Mutating a nanobody against an NADPH-dependent FMN reductase-like protein

The target is an NADPH-dependent FMN reductase-like domain-containing protein from Lactobacillales, possibly just one domain of it.

Target sequence: MKLVGIVGSNSNHSYNRMLLQYIQTRYADRFELELLEIKDVPMFNVSQDQSNHPTLLYLNQAIKEADGVVIATPEHLYTIPTALKSTLEWLSYRLRPFLNKPVYVIGASYQDQGTSTAQLHLRQIMQAPGLNAYVLPGNEFLLGLAQEKFDQKGELIDAKSIELLDQGLAKFLRFVQIIKAIEVDEGRLAAILEEVEDPSAGDE

Starting nanobody, numbered sequentially along the chain: EVQLVESGGGQVETGGSLRLSCQASGSPISRYSIAWFRQRPGKEREFVATIGQNGSFLTYGSSVKGRFTISRDNAKSTVYLQMNSLKPEDTAVYYCYAMNYEGTSWGQGTQVTVSS

The predicted pose of the binder on its target:
Amino acid sequence: MKLVGIVGSNSNHSYNRMLLQYIQTRYADRFELELLEIKDVPMFNVSQDQSNHPTLLYLNQAIKEADGVVIATPEHLYTIPTALKSTLEWLSYRLRPFLNKPVYVIGASYQDQGTSTAQLHLRQIMQAPGLNAYVLPGNEFLLGLAQEKFDQKGELIDAKSIELLDQGLAKFLRFVQIIKAIEVDEGRLAAILEEVEDPSAGDE
Amino acid sequence: EVQLVESGGGQVETGGSLRLSCQASGSPISRYSIAWFRQRPGKEREFVATIGQNGSFLTYGSSVKGRFTISRDNAKSTVYLQMNSLKPEDTAVYYCYAMNYEGTSWGQGTQVTVSS
Repeated sequence: MKLVGIVGSNSNHSYNRMLLQYIQTRYADRFELELLEIKDVPMFNVSQDQSNHPTLLYLNQAIKEADGVVIATPEHLYTIPTALKSTLEWLSYRLRPFLNKPVYVIGASYQDQGTSTAQLHLRQIMQAPGLNAYVLPGNEFLLGLAQEKFDQKGELIDAKSIELLDQGLAKFLRFVQIIKAIEVDEGRLAAILEEVEDPSAGDE
Repeated sequence: EVQLVESGGGQVETGGSLRLSCQASGSPISRYSIAWFRQRPGKEREFVATIGQNGSFLTYGSSVKGRFTISRDNAKSTVYLQMNSLKPEDTAVYYCYAMNYEGTSWGQGTQVTVSS
């Protein structure tokens, strides 16, 4: 199984990058996780269509090839960072790799709320036209007081947080498989309907 | 900051092979995810292949999948693009692109010309 993890911050230092790095290492025997950076994504501007920007083309290809996406977001002023919002706006515009893509929203914060408000807003954003993602319902992962929960090597050490992360990721992997099964069934139905509409193909 | 130099381009007949190199200086290539892009005459820039920072995540554009192979040799600070079964449609300037949390960088590009 191939997953991508979007680091929802353009900062050089982020607990959300540390969280995704931890997942990448801990679950290396279960799935491949590639971390995607949004550092140099330009601000969204319809008057200057930059859908061919190399970072956007890379993000598009990586998300399209992935079976699912994990988005780790900080919280800036009760919502997701401007850089993440602009990235999602570009990816809703011409490229659209999130259509019908399984998504798991997580977050880490210095504050004790663990990015709860940003995650609620991100769930709404991912439903918008041009994104239309399948966001895993429930199974919130809210890593508050993150400065106390990573060791000096960047490993998550809070036992309760590790347990919740394991449970959420297990649910997400099942969710990815369910969505893949739905897509296969739709392909079979489309093929069957095409044969019915052309009786000569079926009666020969 | 990281500087990228592509090499290995040139002229080759249809069905032939070329190996492009992207060599990093100023910073080790191991710190970056690397992508190859190309720009065909009169066309927009298009994605060719990528290799993740850890070397485990490989993706290919649909027009090159099965014919092109990306690899990295961190000891030589180099990423390679092996191009087999070349077609005239593969004629383009090929660019190496490096990405990490600190930023992004381009190479200058190398011309590949496939004659019929």

All structures and outcomes here are model predictions, and none has been checked by experiment.

Candidate 1. The mutation is F57->I, in the binder's CDR2. The phenylalanine lies against target K2, V4, E34 and A62, and its backbone hydrogen-bonds to target E32. In terms of binding, F57->I presumably makes the binder inferior to the starting design, which remains the working design. Isoleucine keeps only the contact with E34, and a hydrogen bond gained elsewhere, from binder E44 to target N52, does not compensate. A shorter, branched side chain probably cannot span the strand and helix residues that the flat ring covers.

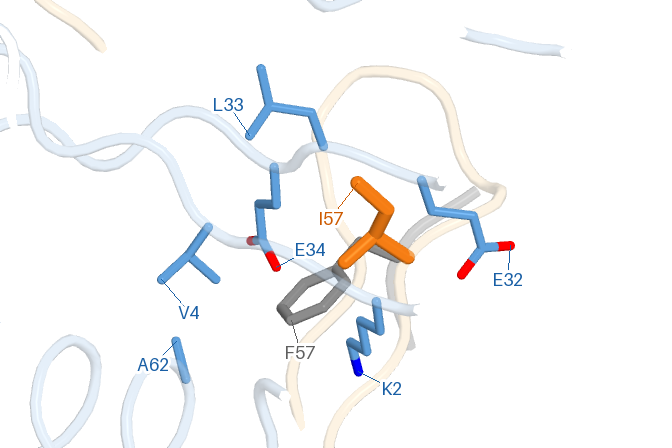
F57->I beside target K2, V4, E32, E34 and A62, with the old side chain gray, the new one orange and target residues blue. Only one of the repeated predictions is pictured each time, with dashes for its possible hydrogen bonds; the text goes by what most predictions agree on, which may be fewer bonds.

Candidate 2. E102->D shortens a CDR3 side chain that only grazes target N12 and K39. The resulting binder is predicted to underperform the working design, so E102 stays. Aspartate grazes K39 alone; elsewhere, binder T59 gains contact with target Q61 while binder F57 loses target A62. The charge is unchanged, and these small shifts do not clearly explain the loss.

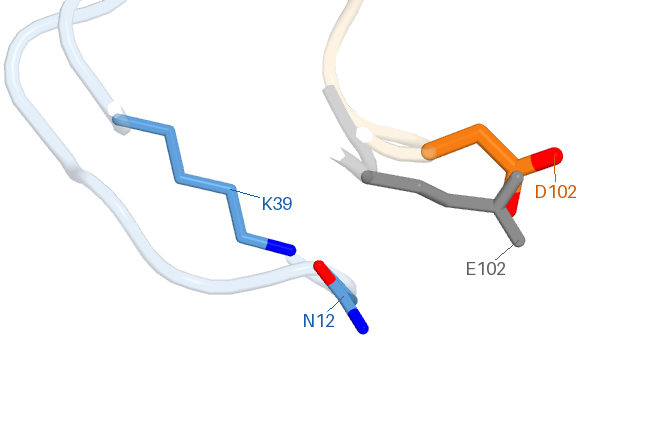
E102->D with target N12 and K39.

Candidate 3. N54->T alters a CDR2 residue that has no stable contact with the target. If it is introduced, the predicted verdict is essentially no change, and it is not kept. Threonine hydrogen-bonds to target E32 and E34, and the backbone at binder positions 53 and 54 bonds to E34, while the backbone bond from binder Y60 to target Q61 disappears. New bonds to exposed carboxylates may gain little because they replace bonds to water.

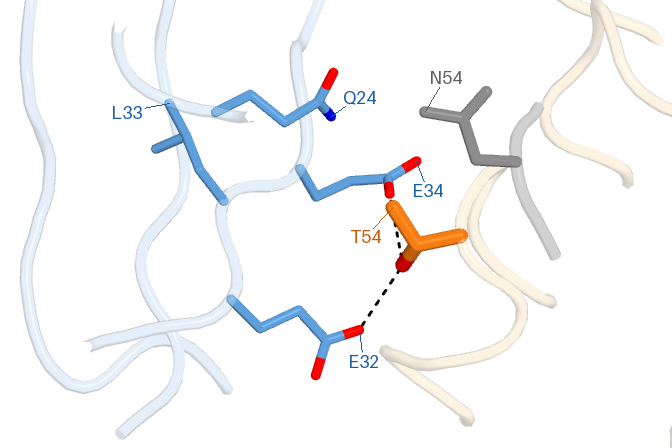
N54->T with target E32, L33 and E34.

Candidate 4. T50->M replaces a CDR2 threonine that rests against target Y58. The mutation presumably makes the binder superior to the working design, and it is carried forward. Methionine touches both Y58 and A62 of the target, and binder A35 now meets Y58 too. The long, flexible, nonpolar side chain probably fills space along this helix that threonine leaves empty, outweighing the loss of the backbone bond between binder Y60 and target Q61.

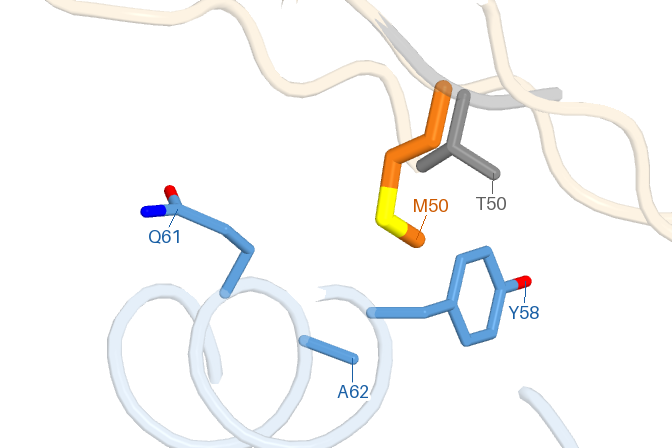
T50->M with target Y58, Q61 and A62.

Candidate 5. G52->Y puts a ring in CDR2 where glycine only brushes target E34. This binder is predicted to underperform the working design by a wide margin, and glycine stays. Tyrosine contacts target E34, L36, Y58 and A62 and hydrogen-bonds to the backbone of Y58, while binder A35 loses its contact with Y58. More contacts need not mean a better fit: the ring may crowd the interface, or the loop may need glycine's backbone freedom.

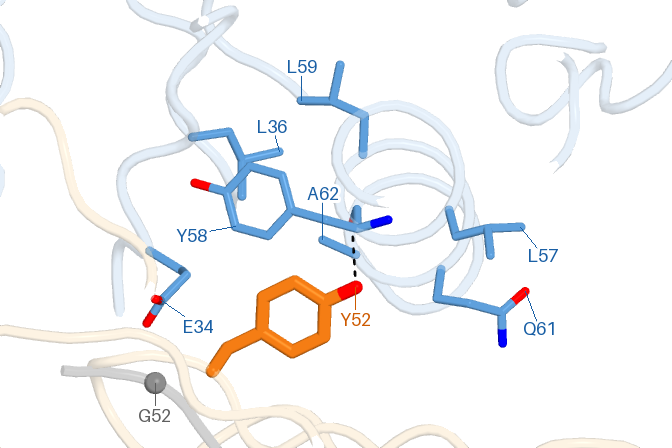
G52->Y with target E34, L36, Y58 and A62.

Candidate 6. The mutations are S56->L + F57->L + Y97->A. In CDR2, S56 hydrogen-bonds to target E32, and F57 covers target K2, V4, E34 and A62. In CDR3, Y97 lies against target P54 and hydrogen-bonds to target T55. If all three are introduced, the predicted verdict is severe impairment, so the set is dropped. The model cannot place this binder reliably, leaving no new contacts to interpret. Removing two rings and a serine hydroxyl plausibly weakens separate parts of the interface at once, but no single mutation can be blamed.

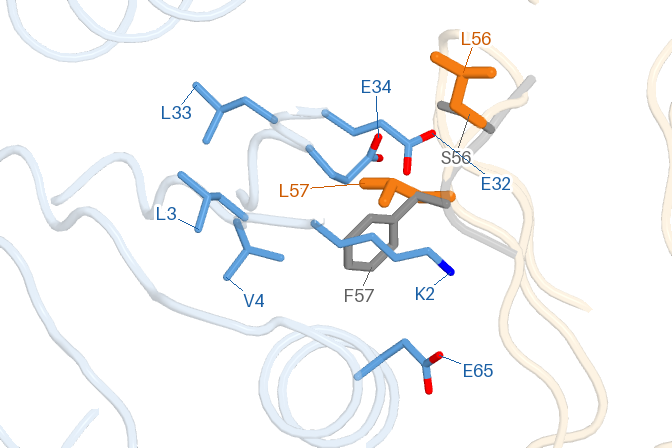
S56->L and F57->L, laid onto the earlier design's pose, with target K2, V4, E32, E34 and E65.

Candidate 7. F57->P replaces the CDR2 ring that spans target K2, V4, E34 and A62. For binding, it presumably makes the binder far inferior to the working design, and F57 is retained. Proline touches only E34, and new hydrogen bonds from binder E44 to target N52 and from the binder E102 backbone to target K39 do not rescue it. Like isoleucine, proline seems too small for this patch, and it also restricts the backbone.

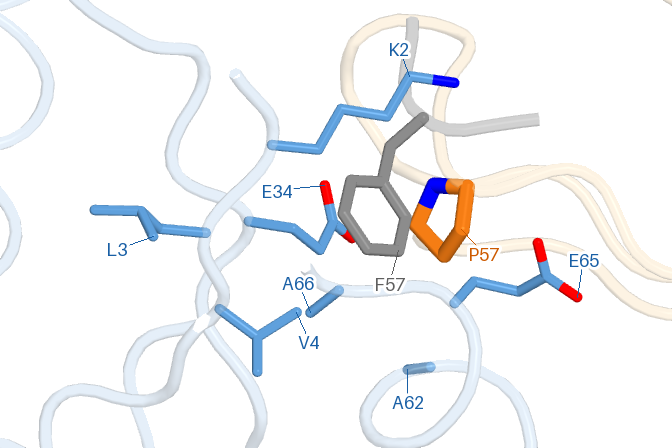
F57->P with target K2, V4, E34, A62 and E65.

Candidate 8. S56->T adds a methyl group to the CDR2 residue that hydrogen-bonds to target E32. The new binder is predicted to outperform the working design and takes its place. Threonine keeps the bond to E32. Elsewhere, binder S33 meets target Y58, binder E44 hydrogen-bonds to target N52, and the binder Q53 backbone bonds to target E34. The branched side chain may steady the loop, although that is only an inference from changes around it.

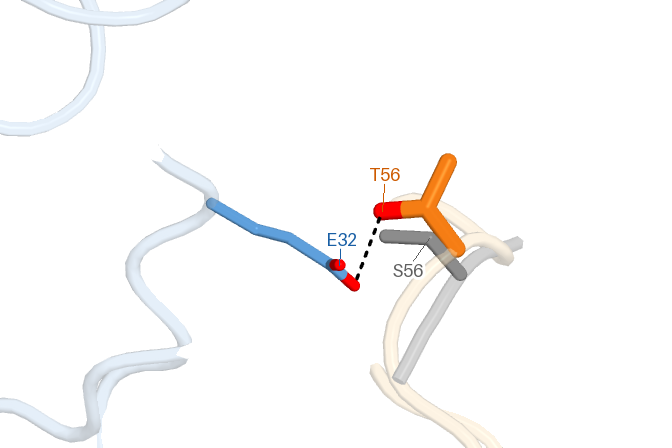
S56->T with target E32.

Candidate 9. The mutations are F57->I + L58->V + N100->E. Binder F57 now contacts target K2, V4, E32, E34, A62 and E65, with a backbone bond to E32. Its neighbor L58 skims target K2 and E65, and N100 in CDR3 skims target E37. If this set is introduced, the predicted verdict is a large impairment, and the working design stands. The binder shifts on the target: I57 reaches only K2 and E65, V58 has no lasting contact, and E100 still skims E37. Binder Q53 and T56 lose their bonds to the target's strand. Losing the ring probably contributes, given candidate 1, but the other mutations may add to the damage.

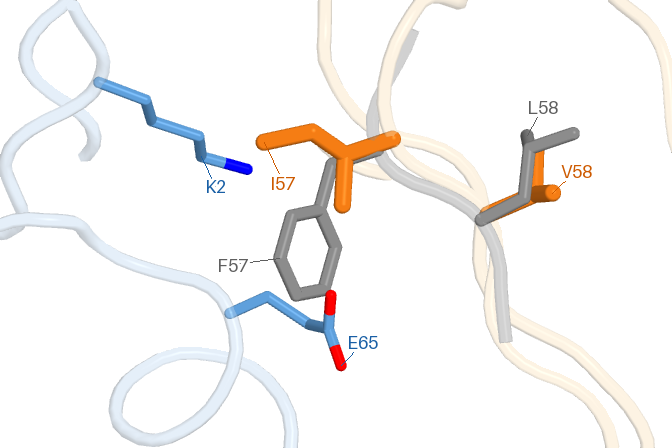
F57->I and L58->V, with the old binder laid onto the new pose, beside target K2 and E65.

Candidate 10. The mutations are M50->T + L58->T + G103->E. Binder M50 rests on target Y58 and A62, binder L58 grazes target K2 and E65, and G103 in CDR3 grazes target K39 and D40. Together they presumably make the binder much inferior to the working design, and none is kept. T50 touches only target Y58, T58 grazes only K2, and E103 sits marginally against D40. Binder S33 also loses target Y58, and binder F57 loses target E65. Undoing the gain of candidate 4 is a likely cost, and an acid near D40 may be another, though their shares cannot be separated.

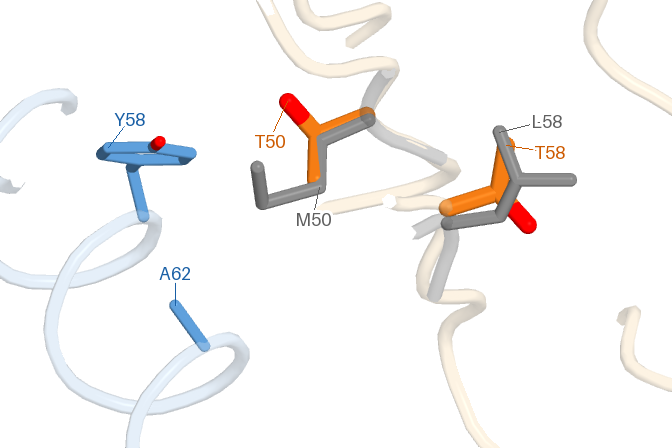
M50->T and L58->T with target Y58 and A62.

Candidate 11. G52->N gives a polar side chain to the CDR2 glycine that brushes target E34. The binder is predicted to underperform the working design, so G52 remains. Asparagine presses against E34 and hydrogen-bonds to it, but the binder Q53 backbone loses its own bond to E34, and binder F57 loses contact with target E32. Together with the tyrosine result, this suggests that a side chain here disturbs the seating of CDR2.

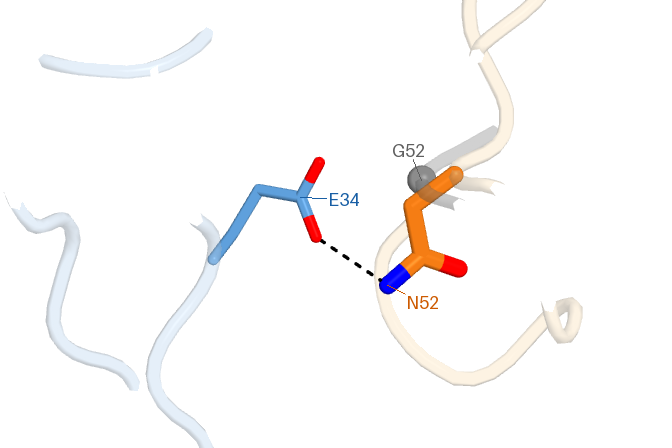
G52->N with target E34.

Candidate 12. Y101->E replaces a CDR3 ring that lies against target N12, R17 and E37. If it is introduced, the predicted verdict is little or no change, and tyrosine is kept. Glutamate retains contact with R17 but sits close to the like-charged E37. Attraction to the arginine may roughly offset that repulsion and the lost packing.

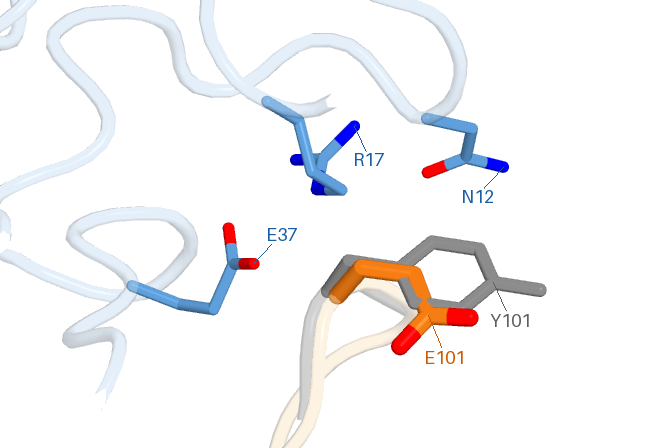
Y101->E with target N12, R17 and E37.

Candidate 13. M99->I changes a CDR3 residue that touches target E37 and Y58. This presumably leaves binding on par with that of the working design, which is unchanged. Isoleucine keeps Y58 and gives up E37. Nonpolar contact with the target's tyrosine appears to be what counts, and either side chain supplies it.

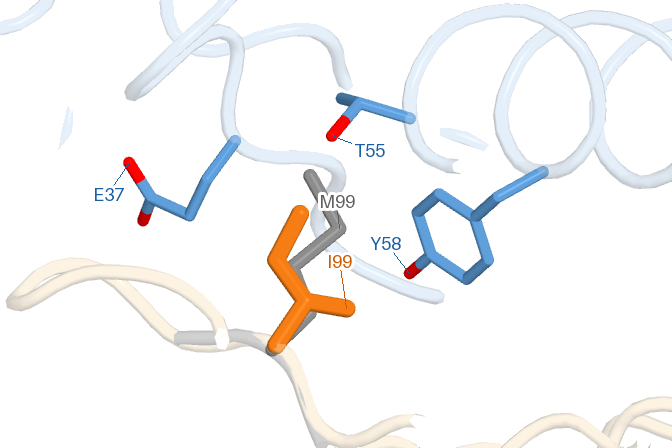
M99->I with target E37, T55 and Y58.

Candidate 14. The mutations are T56->K + L58->Y + M99->I. Binder T56 hydrogen-bonds to target E32, binder L58 skims target K2 and E65, and binder M99 touches target E37 and Y58. The combination is predicted to outperform the working design, and all three are carried forward. K56 lies against E32 without the hydrogen bond, the binder's new Y58 still only skims K2 and E65, and I99 rests on the target's Y58. The backbone bond from binder Q53 to target E34 is lost. Since M99->I alone is neutral, the gain probably involves the CDR2 mutations. Lysine could suit the acidic surface around E32, but its effect is not isolated.

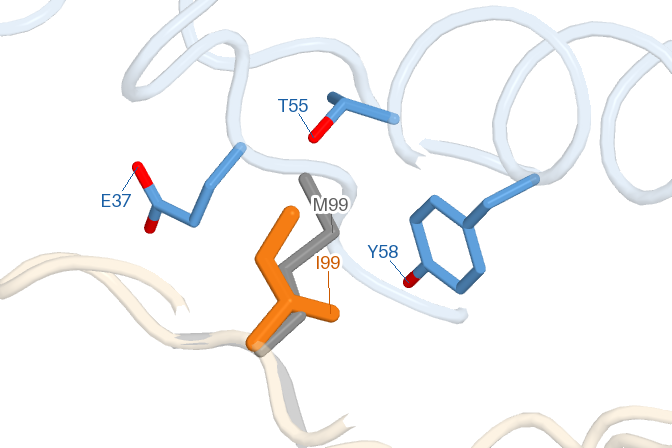
M99->I, one of this candidate's mutations, with target E37, T55 and Y58.

Candidate 15. Y101->R puts a positive charge in place of the CDR3 ring that contacts target N12, R17 and E37. If it is introduced, the predicted verdict is severe impairment, and Y101 stays. No reliable binding arrangement emerges. Because glutamate is tolerated here, loss of the ring alone is an unlikely explanation, and repulsion from target R17 is more plausible.

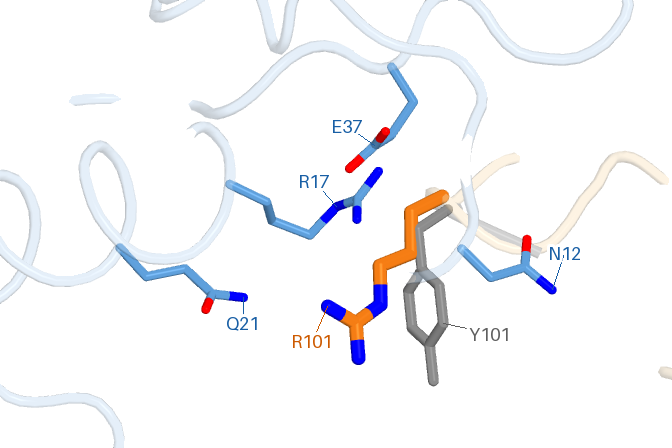
Y101->R, laid onto the earlier design's pose, with target N12, R17, Q21 and E37.

The best design overall is candidate 14, which differs from the start by T50->M + S56->K + L58->Y + M99->I. It is predicted to bind far better than the starting nanobody, and its interface is modelled with confidence.

Final sequence: EVQLVESGGGQVETGGSLRLSCQASGSPISRYSIAWFRQRPGKEREFVAMIGQNGKFYTYGSSVKGRFTISRDNAKSTVYLQMNSLKPEDTAVYYCYAINYEGTSWGQGTQVTVSS

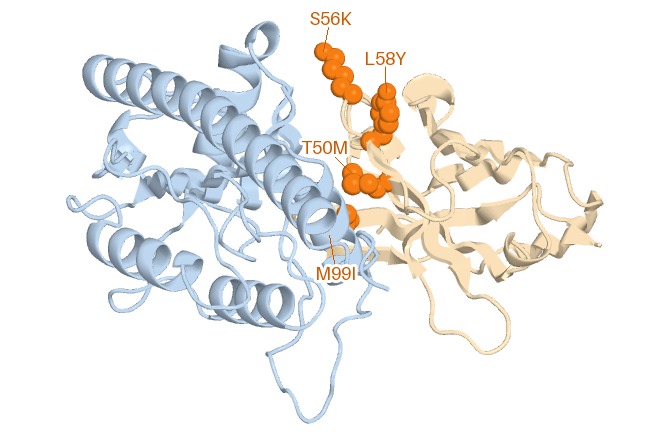
The final complex, with the target pale blue, the binder pale orange and side chains that differ from the start as orange spheres.

The predictions favor a binder that covers the target helix from P54 to E65 with nonpolar and aromatic side chains. Binder F37, R45, Y97 and W106 gather around target P54, while binder F47, M50 and I99 meet target Y58. Methionine is preferred to threonine at position 50, and methionine or isoleucine serves at 99. Binder F57 bridges this helix and the strand residues K2, V4 and E34, and every candidate lacking its ring fares worse. Polar contacts complete the modelled interface, although their individual worth is untested: binder S33 with target E34, E44 with N52, T59 with E65, Y97 with T55, and T104 with D40.

At the binder's edges, the predictions favor threonine over serine at 56, or lysine there together with Y58 and I99. They also favor glycine at 52, glutamate over aspartate at 102, and tyrosine or glutamate at 101. They argue against shrinking F57, adding a side chain at 52, placing arginine beside target R17, and assuming that extra hydrogen bonds alone will improve binding.